Secretion protein EspA presents a long, mostly helical surface on which nonpolar side chains alternate with polar and charged ones. A binder must cover the greasy stretches without stranding polar groups away from water. Here the candidate is an 88-residue minibinder with two helices and a leading loop.

Target sequence: MGGKEPPSIQDLNQYASQIKQVSPEQLTVELNEADLGNWKRAVDSVVGSLTSAKALVDGKRVDVGSVSSDFQSAIDTADNINKSGDQVRANIDANLAFAKALQDLIKSAFDKIKIQSGG

Starting binder: NSSFSLASSGGGYTMSSSELKEYMKDLVISLKNLRKALVFQRELLKDIEEKFGSSSPVAKALKREMKELEKEIERIKEQIEIIESLLN

Computed backbone of the complex, before any changes:
Amino acid sequence: MGGKEPPSIQDLNQYASQIKQVSPEQLTVELNEADLGNWKRAVDSVVGSLTSAKALVDGKRVDVGSVSSDFQSAIDTADNINKSGDQVRANIDANLAFAKALQDLIKSAFDKIKIQSGG
Amino acid sequence: NSSFSLASSGGGYTMSSSELKEYMKDLVISLKNLRKALVFQRELLKDIEEKFGSSSPVAKALKREMKELEKEIERIKEQIEIIESLLN
Repeated sequence: MGGKEPPSIQDLNQYASQIKQVSPEQLTVELNEADLGNWKRAVDSVVGSLTSAKALVDGKRVDVGSVSSDFQSAIDTADNINKSGDQVRANIDANLAFAKALQDLIKSAFDKIKIQSGG
Repeated sequence: NSSFSLASSGGGYTMSSSELKEYMKDLVISLKNLRKALVFQRELLKDIEEKFGSSSPVAKALKREMKELEKEIERIKEQIEIIESLLN
């Protein structure tokens, strides 16, 4: 593994980087303040929903110390649940990173339109 | 406070149904929040495609992000089904 993320997370981080390269000024050519306000509301809801989803699964682990160390099937079951939970958390983090990049882009465009309109 | 060990007071080696039930409950609510995020992303994508086209970089990136979120929803659904079967 050498510290490299799984391919699906690499893809999500690449998509976030693509969003960070988009100039906010490009959005202000096609969108008015009402459009960007709606986009901001939607992406804020995405970030909020993903944050809530992560909090509900964050830190959830099955402790095998309460089961006899000689009971290998219980150890294997707890390990599988914990490994799957780790994957869920990592994937939600990557999705959240993308949503925050989009949120930053939309906020920047929104702020630029308000400045341009004398606001 | 969901870091509690999976232990049975009666058998010594069975997972507590109470702990599994709480974990499943949290997964169900997490799933609902992921579905909610997807609804907002679909609304956003529709408008992005109308304004910039389906081939625009932002539209493409968001579509791919939404596909990854759909996969995540399926993974959590699978976990919930596994835990439900353990509780039955």

Every structure and every effect on binding described here comes from a computer prediction, with nothing measured. Each step makes one or more changes to the template, the best binder so far, and is judged against it.

## Step 1: Lys36

The binder's lysine 36, which only grazes target Ser49 from the first helix, changes to valine. This is predicted to destabilize the complex. Valine grazes the same serine, while binder Lys51 loses its salt bridge to target Asp35. The local contacts explain little, though valine's low helix propensity may matter.

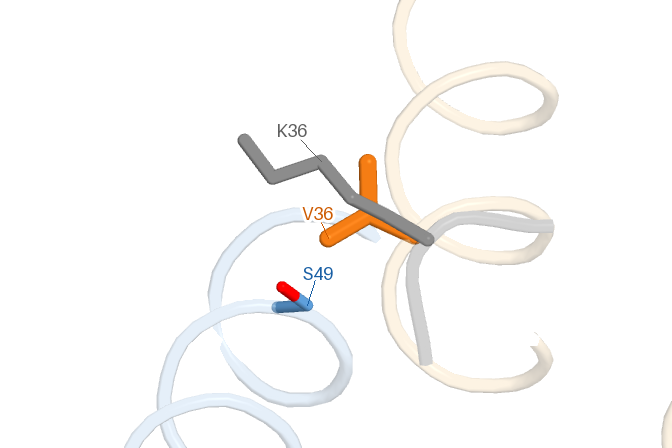
Lysine 36 to valine beside target Ser49, with the old side chain gray, the new one orange and the target blue. Here and below, any dashes link polar atoms that lie close in one sampled model; the discussion ignores those that don't recur across predictions.

## Step 2: Gln79

On the second helix, glutamine 79 changes to phenylalanine. The glutamine hardly reaches target Ile81, Ser84 and Gly85. The change is predicted to stabilize the complex, and it enters the template. The ring rests against all three residues, and binder Leu86 also meets target Ile81. Small serine and glycine residues probably leave a shallow platform that suits a flat ring.

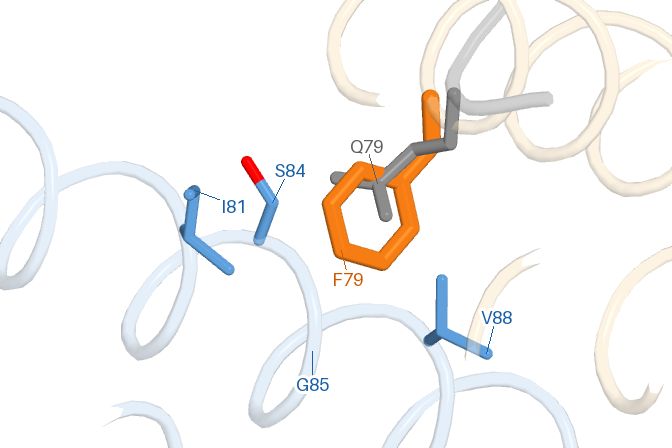
Glutamine 79 to phenylalanine, with target Ile81, Ser84, Gly85 and Val88.

## Step 3: Tyr23, Ser30, Arg64

Tyrosine 23 changes to histidine, serine 30 to alanine and arginine 64 to aspartate. In the first helix, the tyrosine lies against target Lys60, and the serine touches target Ala53 and Leu56, hydrogen bonding to the Ala53 backbone. The arginine meets target Tyr15 from the second helix.

The set is predicted to destabilize the complex greatly. The binder shifts, and although its Asp64 hydrogen bonds to target Tyr15, the serine's bond disappears, as does the salt bridge from binder Asp26 to target Lys60. These losses may outweigh the gain.

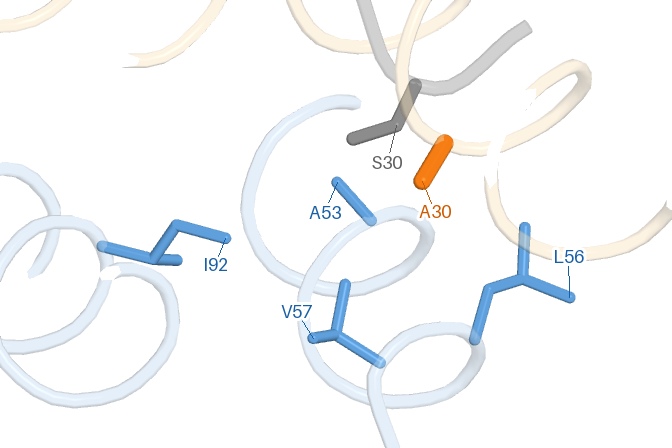
Serine 30 to alanine, with target Ala53, Leu56, Val57 and Ile92.

## Step 4: Ser30, Phe52, Arg64

This step changes serine 30 to arginine, phenylalanine 52 to methionine and arginine 64 to serine. Phe52 ends the first helix among target Leu27, Glu30, Leu31 and Trp39, while the others face target Ala53 and Tyr15. Severe destabilization is predicted. The binder cannot be placed reliably, so new contacts are unknown, but crowding at position 30 is plausible.

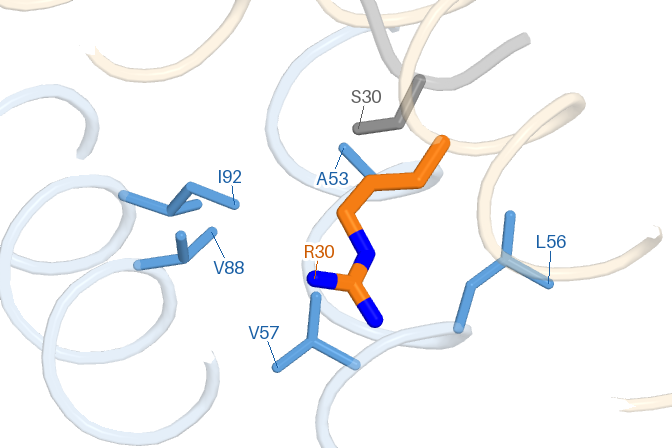
Serine 30 to arginine, with target Ala53, Leu56 and Val57.

## Step 5: Asn33, Leu34, Ile76

Asparagine 33 changes to serine, leucine 34 to valine and isoleucine 76 to valine. The first two touch target Ala53, the leucine also reaches target Ile92, and the isoleucine covers target Val88. Together the changes are predicted to destabilize the complex sharply. None of the shorter side chains keeps a steady contact and the binder moves, suggesting that reach matters here.

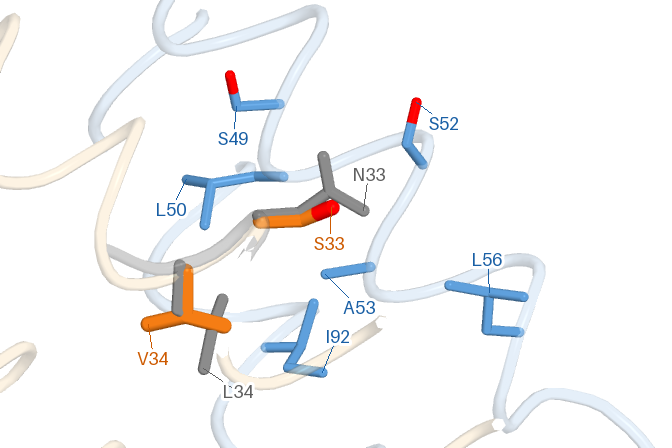
Leucine 34 to valine and asparagine 33 to serine, with target Leu50, Ala53 and Ile92.

## Step 6: Tyr23

Tyrosine 23, the neighbor of target Lys60, now changes to histidine alone. The predicted destabilization is large. Histidine finds no lasting partner, the binder shifts, and its Asn33 leaves target Ala53. The smaller ring probably covers the lysine's hydrocarbon stem poorly, and could by itself account for step 3.

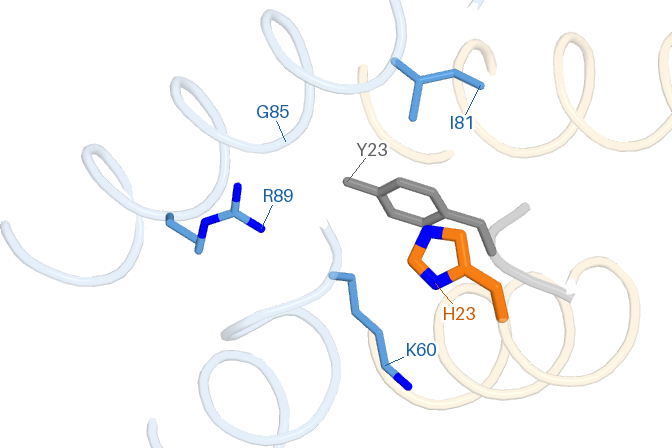
Tyrosine 23 to histidine, with target Lys60 and Ile81.

## Step 7: Leu27, Ile48, Phe79

The binder's leucine 27 changes to glutamine, isoleucine 48 to leucine and phenylalanine 79 to tyrosine. They rest on target Val57, Trp39 and the Ile81 patch, respectively. The complex is predicted to be far less stable, and no dependable arrangement emerges. Added polarity at nonpolar contacts may be responsible, but no single change can be blamed.

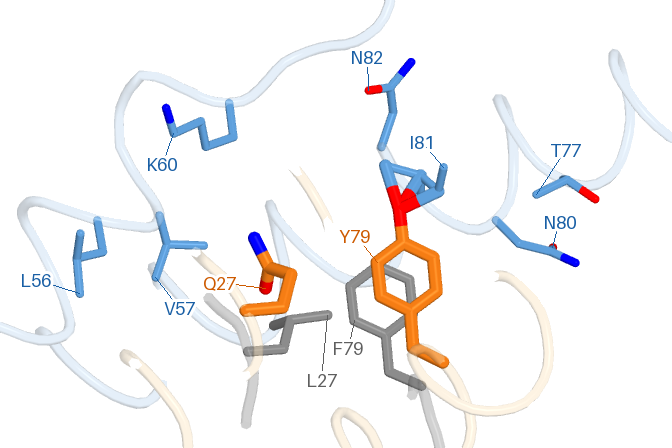
Phenylalanine 79 to tyrosine and leucine 27 to glutamine, with target Val57, Lys60 and Ile81.

## Step 8: Met15, Glu72, Leu86

Methionine 15 changes to valine, glutamate 72 to methionine and leucine 86 to phenylalanine. The loop residue Met15 touches target Arg61 and Val62. On the second helix, Glu72 hydrogen bonds to target Asn91, and Leu86 covers target Thr77 and Ile81.

The combination is predicted to destabilize the complex strongly. Val15 keeps only target Val62, and Phe86 has no steady contact. Met72 touches target Pro7, Asn91 and Ile92, but this packing apparently cannot repay the lost hydrogen bond and other contacts.

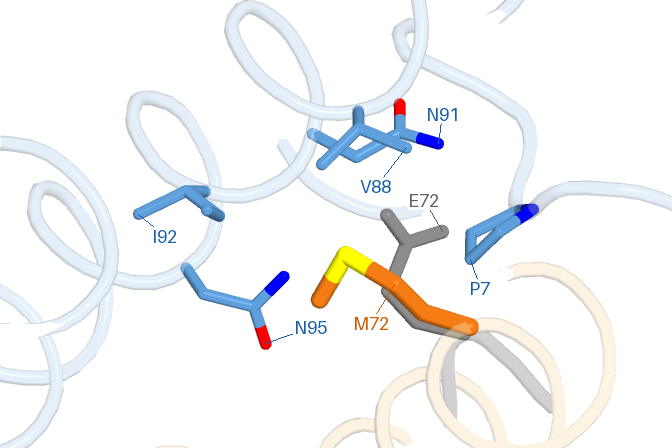
Glutamate 72 to methionine, with target Pro7, Asn91 and Ile92.

## Step 9: Tyr23, Arg64, Ile76

The changes are tyrosine 23 to glutamine, arginine 64 to lysine and isoleucine 76 to valine, at contacts with target Lys60, Tyr15 and Val88. A large destabilization is predicted. The binder is displaced, with Gln23 brushing target Phe98 and the other two lacking steady partners. As in step 6, losing the tyrosine is a likely contributor.

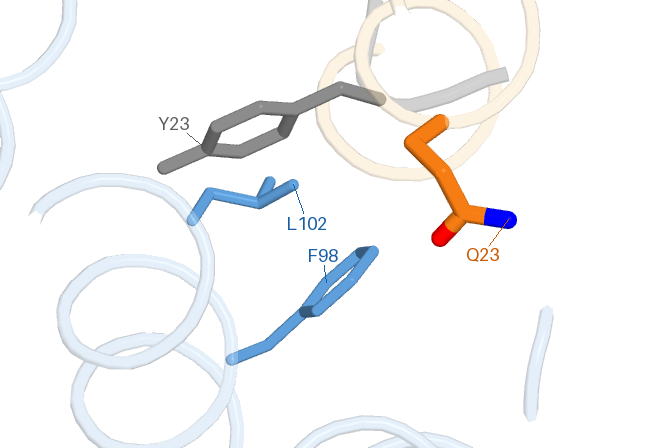
Tyrosine 23 to glutamine near target Phe98 and Leu102, with the old binder overlaid on the new placement.

## Step 10: Glu72

Glutamate 72, hydrogen bonded to target Asn91, changes to alanine. This alone is predicted to destabilize the complex greatly. Alanine still touches the asparagine but cannot bond to its amide. Methionine also loses that bond in step 8, so the site appears to need a polar partner.

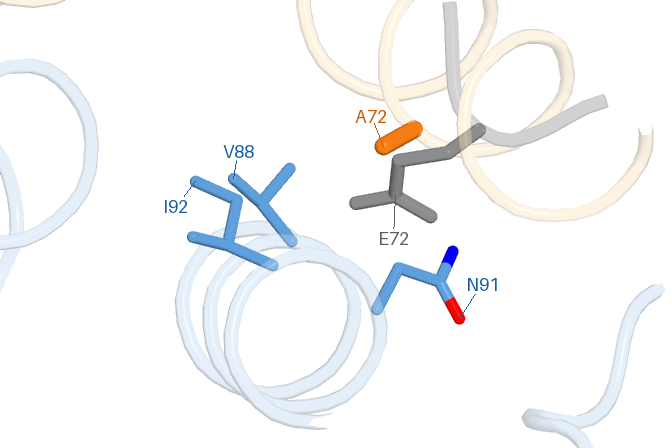
Glutamate 72 to alanine, with target Val88, Asn91 and Ile92.

## Step 11: Leu34, Glu65, Glu68

Leucine 34 changes to valine, glutamate 65 to glutamine and glutamate 68 to aspartate. The leucine spans target Ala53 and Ile92. On the second helix, Glu65 meets target Asn95 and Phe98, and Glu68 meets target Pro7 and Leu12.

These conservative changes are predicted to destabilize the complex severely. Gln65 and Asp68 both hydrogen bond to target Asn95, but Val34 only skims target Leu50 and Ala53. Lost nonpolar packing may cost more than the new bonds return.

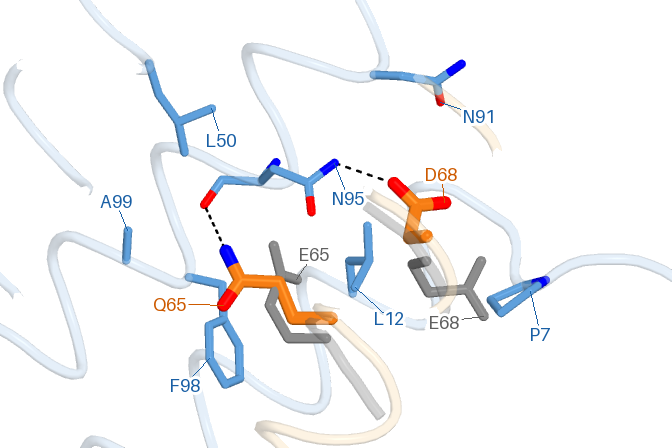
Glutamate 65 to glutamine and glutamate 68 to aspartate, with target Leu12, Asn95 and Phe98.

## Step 12: Ala37, Ile48, Glu65

Alanine 37 changes to valine, isoleucine 48 to methionine and glutamate 65 to leucine. Their target partners are, in turn, Leu50, Trp39, and Asn95 with Phe98. The prediction is a much less stable complex. Val37 adds target Ser49, Met48 adds target Leu102, and Leu65 lies among target Leu12, Tyr15 and Phe98. Yet the binder shifts and sheds contacts with target Ile19, Leu31 and Val46, so the new packing may disturb the wider fit.

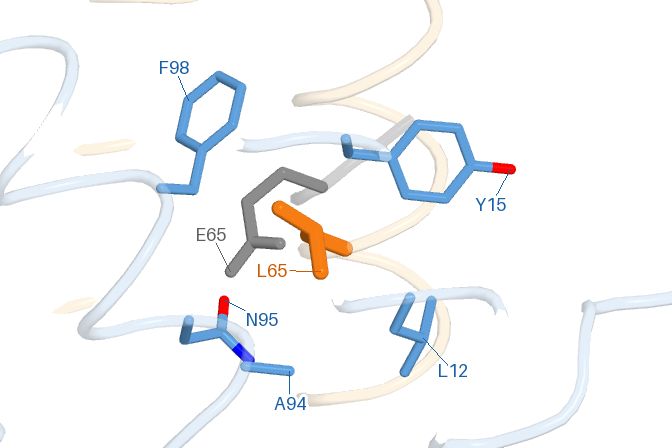
Glutamate 65 to leucine, with target Leu12, Tyr15 and Phe98.

## Step 13: Pro57

Proline 57, early in the second helix and scarcely touching target Val22, changes to leucine. The change is predicted to leave the complex about as stable as before, and it is not kept. Leucine leans on target Gln18, a peripheral contact that probably buries little nonpolar surface.

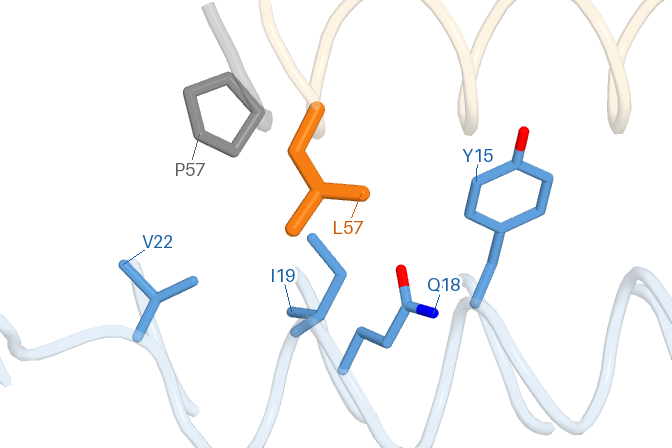
Proline 57 to leucine, with target Gln18 and Val22.

## Step 14: Leu27, Glu65, Glu68

The binder's leucine 27 changes to tyrosine, glutamate 65 to histidine and glutamate 68 to leucine. The original leucine touches target Val57, and the glutamates line target Pro7, Leu12, Asn95 and Phe98. Strong destabilization is predicted. Tyr27 hydrogen bonds to target Arg89 and His65 to target Asn95, while Leu68 keeps only target Leu12. Binder Phe79 and Leu86 lose target Gly85 and Ile81, respectively, which may offset the added bonds.

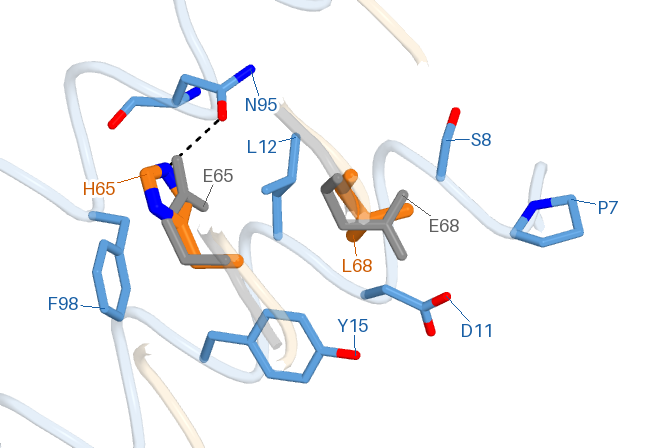
Glutamate 65 to histidine and glutamate 68 to leucine, with target Leu12, Asn95 and Phe98.

## Step 15: Tyr23, Ser30, Ser55

Tyrosine 23 changes to phenylalanine, serine 30 to alanine and serine 55 to aspartate. The first two engage target Lys60 and Ala53, while Ser55 sits in a loop without a steady partner. The trio is predicted to destabilize the complex greatly. Phe23 and Ala30 preserve the packing, and Asp55 stays free. The missing hydrogen bond to the target Ala53 backbone is the visible suspect, although it is not tested separately.

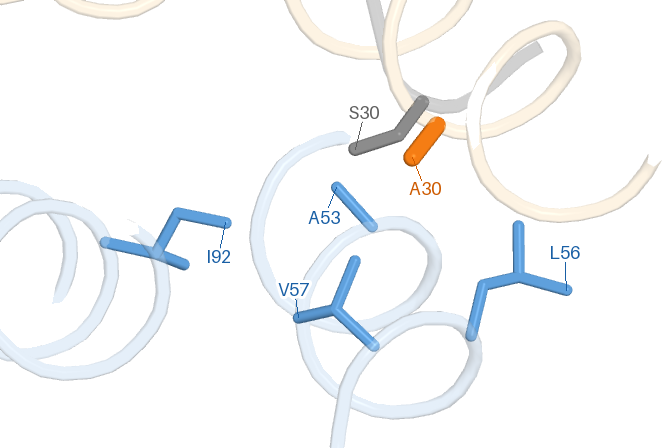
Serine 30 to alanine, beside target Ala53 and Leu56.

## Step 16: Ser30

Serine 30, tucked against target Ala53 and Leu56, changes to tryptophan. The complex is predicted to be heavily destabilized, and the binder has no trustworthy placement. Tryptophan, like arginine, is probably too large here. Together with the alanine variants, this suggests a need for both small size and a hydroxyl.

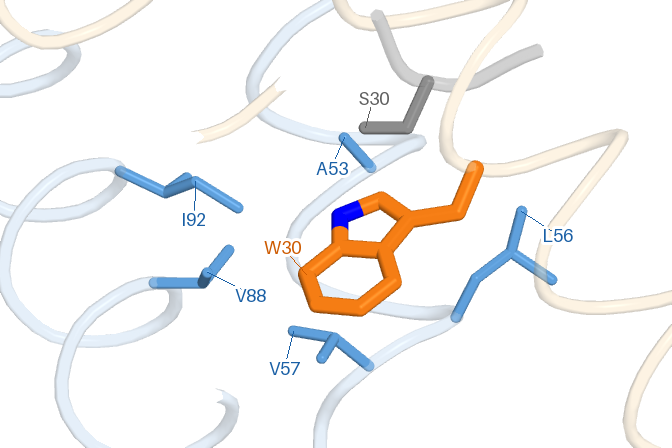
Serine 30 to tryptophan, with target Ala53, Leu56, Val57 and Ile92.

## Step 17: Thr14, Glu68, Phe79

Threonine 14 changes to serine, glutamate 68 to isoleucine and phenylalanine 79 to leucine. The loop threonine touches target Asp63, the glutamate target Pro7 and Leu12, and the ring the target's Ile81 patch. The predicted result is a steep loss of stability for the complex. Ser14 disengages, Ile68 keeps both partners, and Leu79 holds only target Ile81. Uncovering target Ser84 and Gly85 plausibly contributes.

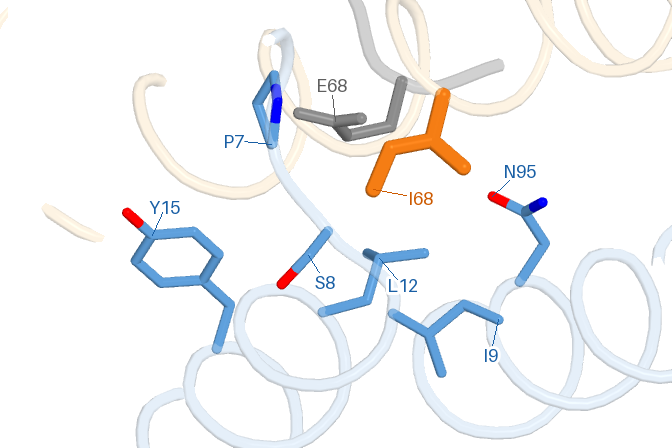
Glutamate 68 to isoleucine, with target Pro7 and Leu12.

## Step 18: Gln41, Arg64, Arg75

Glutamine 41 changes to glutamate, arginine 64 to glutamine and arginine 75 to lysine. They touch target Val46, Tyr15 and Pro6, respectively. The set is predicted to stabilize the complex, and all three changes join the template. Glu41 and Gln64 keep their partners, Lys75 brushes target Asn91, and binder Leu44 gains target Val43. Closer packing or reduced positive charge may help, but the contacts give no clear explanation and the credit cannot be divided.

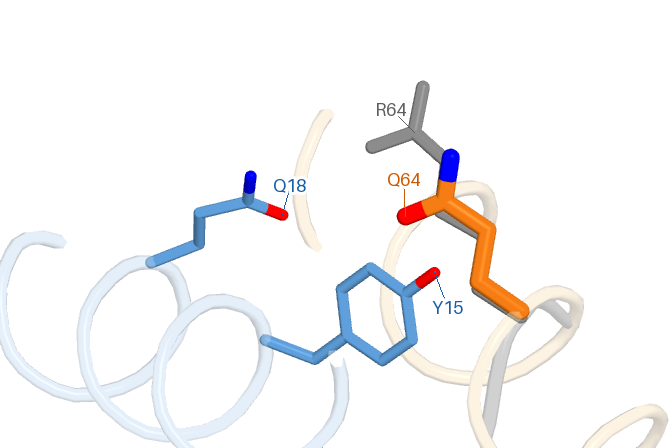
Arginine 64 to glutamine, with target Tyr15 and Gln18.

## Step 19: Asp26

Aspartate 26 changes to serine. From the first helix, the aspartate touches target Leu56 and forms a salt bridge with target Lys60. The change is predicted to destabilize the complex. The binder relocates, leaving Ser26 faintly touching target Pro7, Tyr15 and Phe98, and binder Lys51 parts from target Asp35. The charge pair with Lys60 probably helps align the helices.

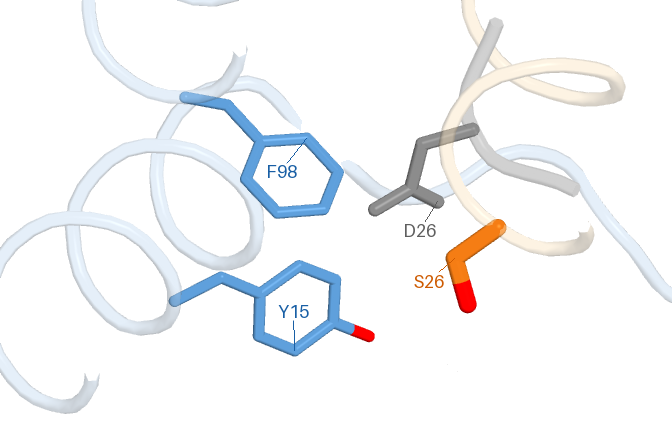
Aspartate 26 to serine near target Tyr15 and Phe98, with the old binder overlaid on the new placement.

## What the predictions favor

The best design is the template from step 18, predicted to form a far more stable complex than the starting binder. It carries glutamine 79 to phenylalanine, glutamine 41 to glutamate, arginine 64 to glutamine and arginine 75 to lysine.

Final binder: NSSFSLASSGGGYTMSSSELKEYMKDLVISLKNLRKALVFERELLKDIEEKFGSSSPVAKALKQEMKELEKEIEKIKEFIEIIESLLN

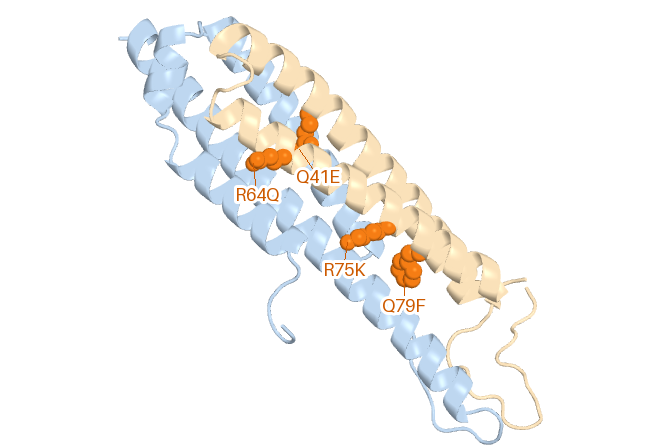
The final complex, with the target pale blue, the binder pale orange and side chains that differ from the start as orange spheres.

The predictions favor a long nonpolar seam held in register by a few polar contacts. Single changes give the clearest evidence, supporting phenylalanine at binder position 79 over target Ile81, Ser84 and Gly85, and tyrosine at 23 and aspartate at 26 against target Lys60. They also support a small residue at 30, apparently best a serine bonded to the target Ala53 backbone, and glutamate at 72 to accept a hydrogen bond from target Asn91.

Combined changes suggest, less firmly, keeping full-length aliphatic side chains at binder positions 34 and 76, and the glutamates at 65 and 68. In the modelled complex, binder Leu44, Ile48 and Phe52 surround target Trp39, though none is tested alone. The predictions disfavor bulk at position 30, shortening the side chains that span the seam, and trading established contacts for extra hydrogen bonds or packing that moves the binder.